Client: The target is a bacterial YbaK/aminoacyl-tRNA synthetase-associated domain-containing protein.

Target sequence: MSDPSTALFDYLENLGIKTSTHAHVPLFTVEDSQKLRGDLPGLHSKNLFVKDKKDALWLVVAEENTEIRMNHLHKTLGCARLSFGKPELLLETLGVIPGSVTPFALINDHARKVNFALDSKLAKGDILNFHPLRNDRTTTIQSDDLLRFITSLGYEIRIVDFDEEIGSF

Starting minibinder: MKTKEEKVEEFLSELEIGLAQLTGKELINFMRDTAEEKGMNLADVVKMTYEKVDEHDKKLVEKYFPKQLNQ

The two are predicted to dock like this:
């Protein structure tokens, strides 16, 4: 079967974006990733596909240790109350299953229906790690290159400081 | 008004996404918040989640929801 990452890597190459991809056992959860991904430098993420009561769709990408409270996230984003998007909607919109949600999947949102939010910790980071549309690989990318990829697709990037949102110390 | 069965199906669909991305306290808060928002019995939400999670998360659920697991 064709590799789902091929079009992604072609797109990244055409933008001049350098990446490295590492194979591992399939990872289905953030906890699996933390335990089983091996020693990869850089930051890792959790990737929330959510829908508000007005049917606005969001992909929220946060550093893996950032604490997210689902029933407060709408205040952070300035939208109606949120719930997780169902797996069928995720597959239809971003072409991935729950264990493979990634900002790279925005390449599959051809109608540009999804709003994108990025944790400031990741935007300020150096090297970031994301699944390349399959959960048995992890692709390393520089933070500025991720931002360039996202903006090249036509998205605006909402940068969020989750620590300031909850009144950090 | 959604039936009990419709609420359960909706919850399980959302839980599949949530389990992929939520860890620790986030999962605990998700169970409480979801039961309240959907008008579902918390013990039912907890038991359904418990059946779906790995051993590490089972211990966490046992720590935070001993009463619900024993209902």
């Amino acid at each position: 079967m064709s590799d789902p990452s091929t079009a992604l890597f072609d797109y990244l190459e055409n933008l001049g974006i350098k990446t490295s991809t590492h194979a591992h056992v399939p990872l289905f959860t953030v906890e699996d990733s933390q335990k089983l991904r091996g020693d990869l430098p850089g930051l890792h993420s959790k990737n929330l596909f959510v829908k508000d009561k007005k049917d606005a769709l969001w992909l929220v990408v946060a550093e893996e240790n950032t604490e997210i409270r689902m029933n407060h996230l709408h205040k952070t984003l300035g939208c109606a109350r949120l719930s997780f998007g169902k797996p069928e909607l995720l597959l239809e919109t971003l072409g991935v299953i729950p264990g493979s949600v990634t900002p790279f999947a925005l390449i599959n949102d051809h109608a540009r229906k999804v709003n994108f939010a990025l944790d400031s910790k990741l935007a300020k980071g150096d090297i970031l790690n994301f699944h390349p549309l399959r959960n048995d690989r992890t692709t390393t990318i520089q933070s500025d290159d991720l931002l360039r990829f996202i903006t090249s697709l036509g998205y605006e990037i909402r940068i969020v400081d989750f620590d300031e949102e909850i009144g950090s110390f | 008004m959604k039936t009990k069965e419709e609420k359960v199906e909706e919850f399980l669909s959302e839980l599949e996404i949530g389990l992929a991305q939520l860890t620790g306290k986030e999962l605990i808060n998700f169970m409480r918040d979801t039961a309240e928002e959907k008008g579902m019995n918390l013990a039912d939400v907890v038991k359904m989640t418990y059946e779906k999670v790995d051993e590490h998360d089972k211990k966490l659920v046992e720590k935070y929801f001993p009463k619900q697991l024993n209902q």

Consultant: However plausible, the structures and binding effects here are all computed, not measured.

Client: What happens on changing the binder's serine 13 to threonine?

Consultant: Ser13, in helix 1, rests against the target's Lys86. Predicted affinity is lower with threonine. The variant has no reliable modelled placement, so contacts cannot explain why.

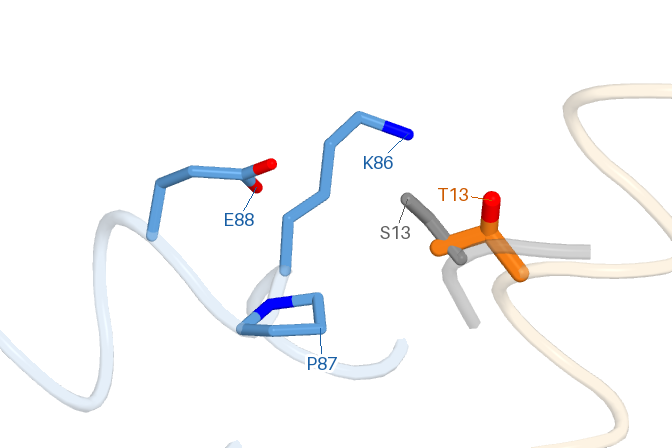
Serine 13 to threonine near target Lys86 and Pro87, with the old side chain gray, the new one orange and target residues blue. Here and below, any dashes link polar atoms that lie close in one sampled model; the description keeps to bonds found in a majority of the models.

Client: And glutamate 26 to histidine?

Consultant: Glu26, in helix 2, forms a salt bridge with target Lys46, touches Glu67 and Ile68, and hydrogen-bonds to the Ile68 backbone. Histidine is expected to hurt badly. Its contacts are uncertain, but a mostly neutral ring probably cannot replace the charge pair.

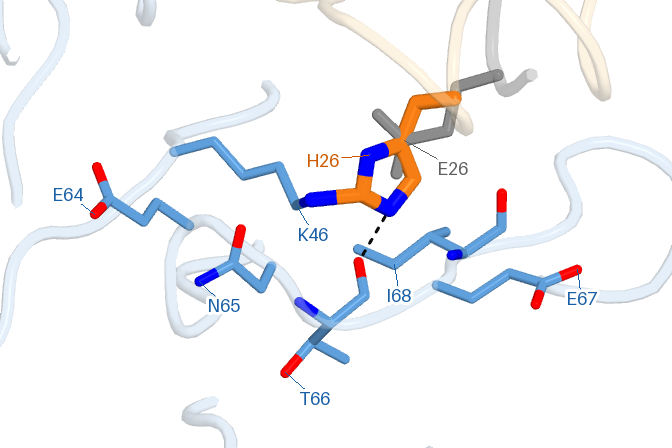
Glutamate 26 to histidine, with target Lys46, Glu67 and Ile68.

Client: What about glutamate 26 to glutamine?

Consultant: This gives target Lys46 a similarly shaped but uncharged partner. Predicted affinity is far lower. No trustworthy arrangement emerges, though the result suggests that shape and hydrogen bonding alone are insufficient.

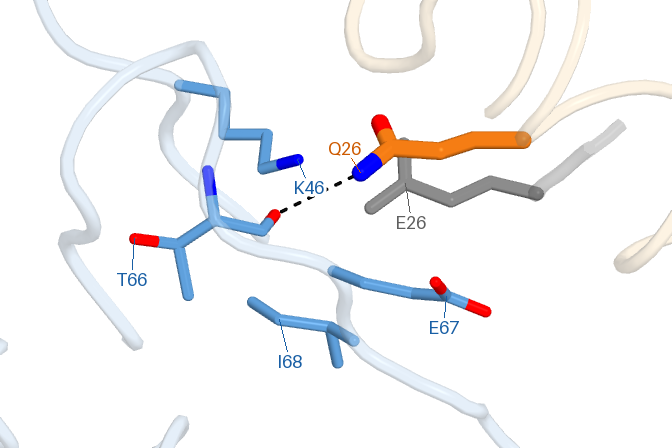
Glutamate 26 to glutamine, beside target Lys46 and Ile68.

Client: Glutamate 26 to lysine?

Consultant: Reversing the charge that pairs with target Lys46 is predicted to diminish binding sharply. The complex is uncertain, but repulsion between the lysines is a reasonable inference.

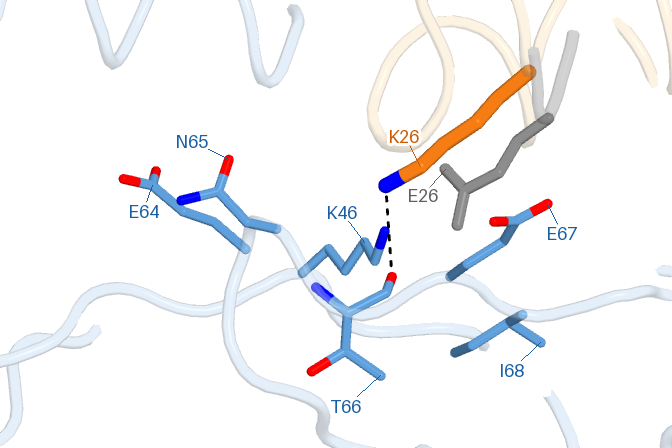
Glutamate 26 to lysine, near target Lys46, Glu67 and Ile68.

Client: How does aspartate 33 to glutamate fare?

Consultant: Asp33, in helix 2, makes a salt bridge with target Arg69 and a hydrogen bond with Asn71. The change is expected to hurt. There is no dependable structure to inspect, but with the charge preserved, the extra length may be responsible.

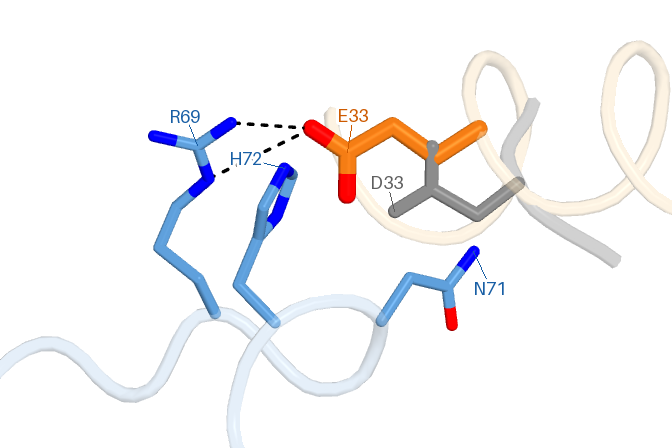
Aspartate 33 to glutamate, with target Arg69, Asn71 and His72.

Client: And phenylalanine 30 to leucine?

Consultant: Phe30, in helix 2, lies against target Phe84. Predicted affinity is about the same, and the baseline keeps phenylalanine. Leucine makes no consistent target contact, but binder Gln21 gains contacts with target Phe49 and Phe84, which may compensate.

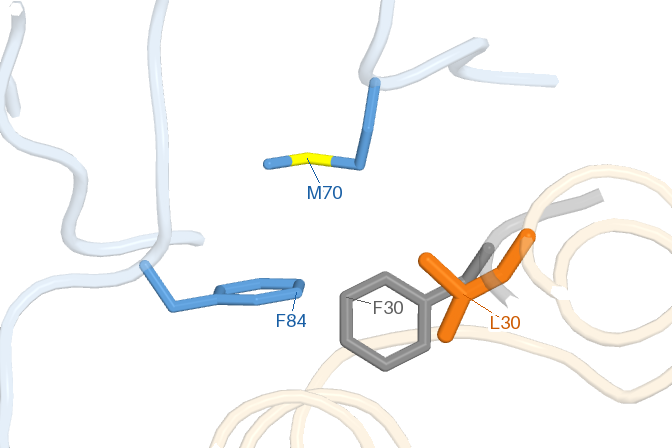
Phenylalanine 30 to leucine, beside target Met70 and Phe84.

Client: What does glycine 18 to glutamate do?

Consultant: Gly18, in helix 1, only grazes target Phe84. Predicted affinity is much lower for this variant. Its placement is unresolved, but there may be little room for a side chain beside that ring.

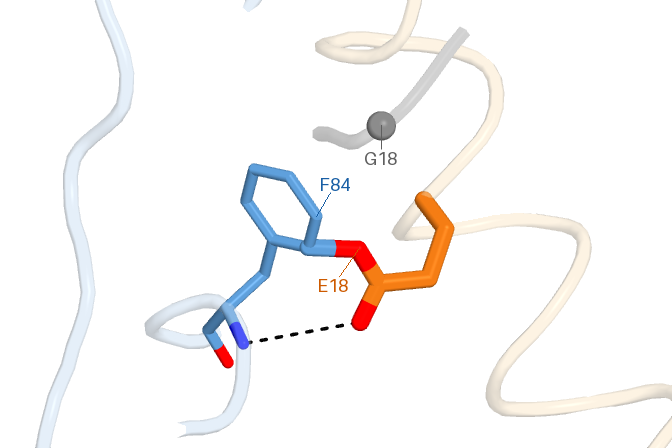
Glycine 18 to glutamate, next to target Phe84.

Client: And glycine 18 to lysine?

Consultant: A positive side chain at the same spot by target Phe84 is expected to hurt severely. The geometry is again uncertain, but losses with both charges point toward crowding or the cost of burying a charge.

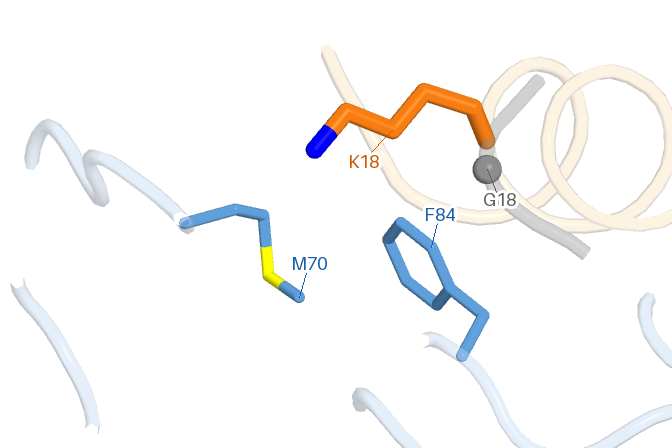
Glycine 18 to lysine, with target Met70 and Phe84.

Client: What about glutamate 26 to aspartate?

Consultant: This shortens the acid that meets target Lys46, Glu67 and Ile68 by one carbon. It is predicted to boost binding greatly, and the variant becomes the baseline. Asp26 keeps the salt bridge and the Ile68 backbone hydrogen bond but no longer touches Glu67. Elsewhere, binder Gln21 gains a hydrogen bond to the target's Phe49 backbone and binder Phe30 reaches target Met70, while binder Ser13 and Glu16 lose contacts. The shorter acid probably lets the helices seat better while avoiding a negative neighbour.

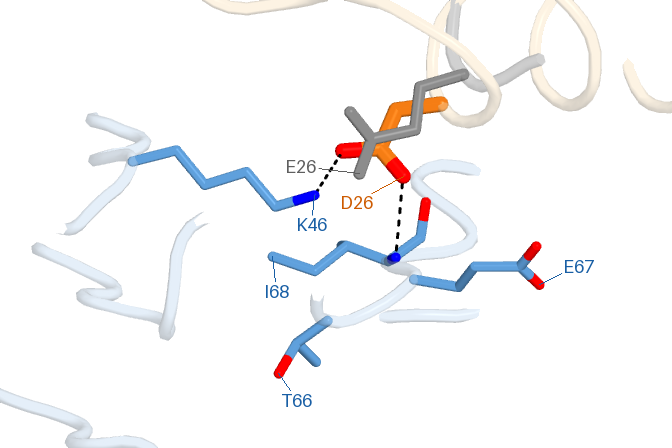
Glutamate 26 to aspartate, among target Lys46, Glu67 and Ile68.

Client: Asparagine 29 to arginine?

Consultant: Asn29, in helix 2, touches target Arg69. Predicted affinity is higher, so Arg29 joins Asp26 in the baseline. The arginine forms a salt bridge with target Glu67, hydrogen-bonds to the Gly167 backbone and lies against Arg69, Ile166 and Phe169. Binder Lys25, Ile28 and Tyr64 also gather around that phenylalanine. The new charge pair and the hold on the target's tail seem to outweigh repulsion from Arg69.

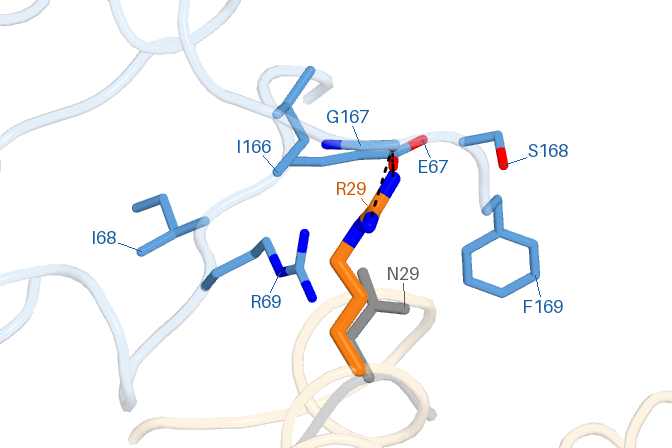
Asparagine 29 to arginine, with target Glu67, Arg69, Ile166, Gly167 and Phe169.

Client: How about alanine 20 to threonine?

Consultant: Ala20, in helix 1, sits against target Pro98. The change is expected to help and is carried into the baseline. Thr20 meets the same proline, and binder Asp33 gains contact with target Arg69. A fuller fit against the proline is possible, though the contacts reveal little.

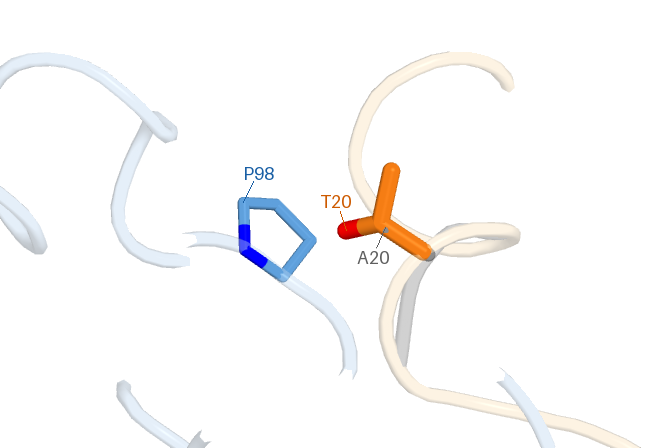
Alanine 20 to threonine, beside target Pro98.

Client: On this baseline, what does aspartate 26 to glutamate do?

Consultant: Asp26 holds target Lys46 and the Ile68 backbone. Restoring glutamate is predicted to diminish binding greatly. Both interactions survive, but the longer acid touches target Glu67 again, binder Thr20 leaves target Pro98, and binder Gln21 loses its bond to target Phe49. Length here apparently affects how helix 1 sits.

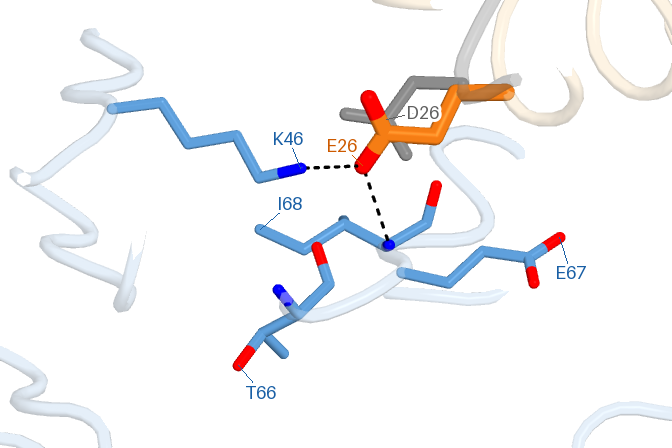
Aspartate 26 to glutamate, with target Lys46, Glu67 and Ile68.

Client: And aspartate 33 to isoleucine?

Consultant: Asp33 touches target Asn71 and pairs with Arg69. With isoleucine, predicted affinity is far lower. Only the Asn71 contact remains, the binder shifts, and its Gln21 loses target Phe49 and Phe84. The salt bridge probably helps hold the binder in register.

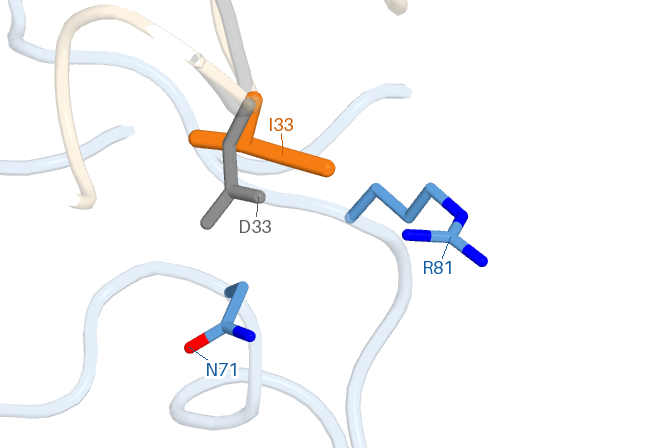
Aspartate 33 to isoleucine near target Asn71 and Arg81, with the old binder overlaid on the new pose.

Client: Lysine 25 to methionine?

Consultant: Lys25, in helix 2, forms a salt bridge with target Glu67 and leans on Phe169. Predicted affinity is essentially unchanged, so lysine stays. Methionine touches both residues without the charge pair, suggesting that this bridge is dispensable, perhaps because binder Arg29 also pairs with Glu67.

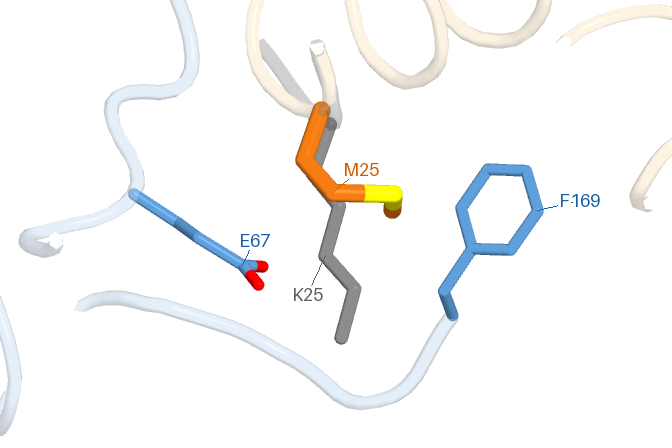
Lysine 25 to methionine, beside target Glu67 and Phe169.

Client: What about threonine 20 to serine?

Consultant: Thr20 rests on target Pro98, and removing its methyl group is expected to hurt. Serine only brushes target Phe28 and Pro98, and binder Gln21 loses a hydrogen bond to the target's Gly85 backbone. Since threonine also outranks alanine, its bulk probably matters more than a hydroxyl alone.

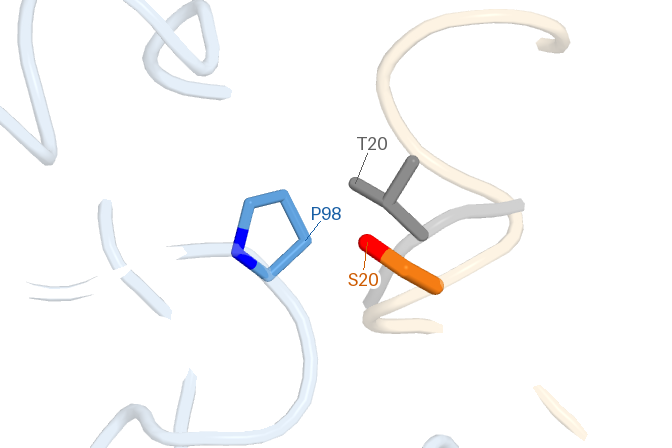
Threonine 20 to serine, next to target Pro98.

Client: And aspartate 54 to glutamate?

Consultant: Asp54 sits in a binder loop near the target's like-charged Glu31. The change is predicted to diminish binding substantially. Glu54 has no lasting target contact, while binder Lys25 and Ile28 lose target Phe169 and binder Arg29 loses target Ile166. A looser hold on the tail may contribute, but the local contacts do not explain it.

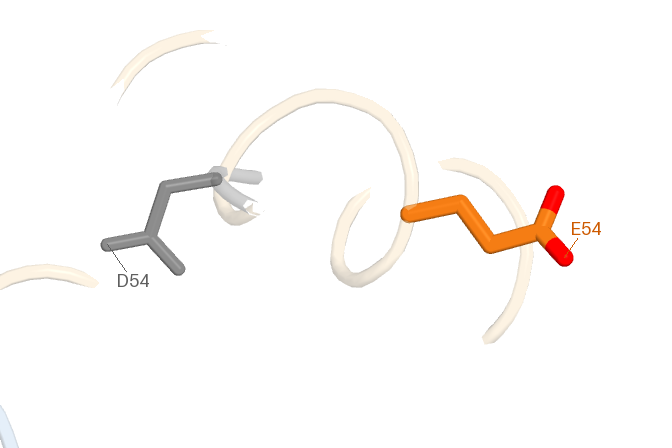
Aspartate 54 to glutamate, with the old binder overlaid on the new pose and no target residue close enough to draw.

Client: How does glycine 18 to leucine fare?

Consultant: Gly18 has only its faint contact with target Phe84. Predicted affinity is much lower with leucine. It does lie against the ring, but binder Lys25 loses packing with target Glu67, as does binder Arg29 with target Ile166. With acidic, basic and hydrophobic replacements all disfavored, size is the likeliest problem.

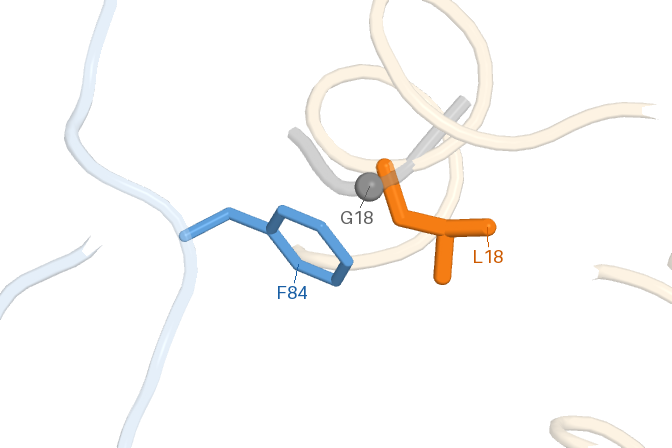
Glycine 18 to leucine, beside target Phe84.

Client: Which variant ranks highest overall?

Consultant: The one combining glutamate 26 to aspartate, asparagine 29 to arginine and alanine 20 to threonine. Its predicted affinity is far higher than the starting design's, and its interface is modelled with confidence.

Its sequence: MKTKEEKVEEFLSELEIGLTQLTGKDLIRFMRDTAEEKGMNLADVVKMTYEKVDEHDKKLVEKYFPKQLNQ

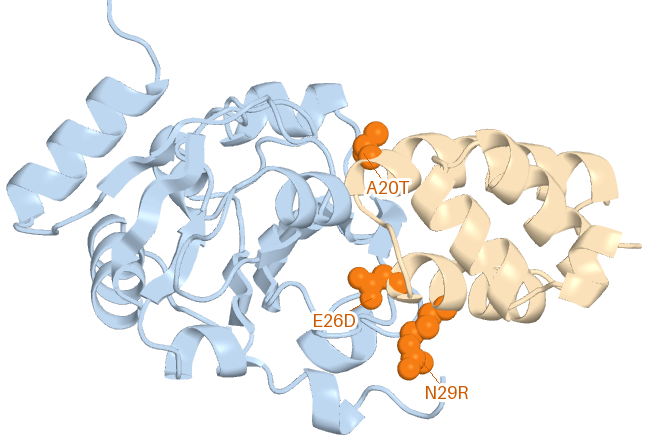
The whole final complex, with the target pale blue, the binder pale orange and side chains that differ from the start as orange spheres.

Client: What does this target want from a binder?

Consultant: The predictions favor short acids on helix 2: aspartate at 26 for target Lys46 and the Ile68 backbone, and aspartate at 33 for target Arg69. They favor arginine at 29, reaching target Glu67 and the tail around Phe169. On helix 1, they prefer threonine at 20 against target Pro98 and glycine at 18 beside target Phe84.

In the final model, binder Ile17, Gln21, Leu22 and Phe30 surround that same Phe84, Gln21 bonds to the target backbone at Phe49 and Gly85, and binder Glu37 pairs with target Arg81. Of those binder positions only 30 is varied, and it tolerates leucine, much as 25 tolerates methionine.

The predictions argue against adding bulk at 18, removing the negative charge at 26 or 33, and placing serine at 20 or threonine at 13. They also disfavor glutamate in place of aspartate at 26, 33 and 54, so side-chain length deserves as much attention as charge.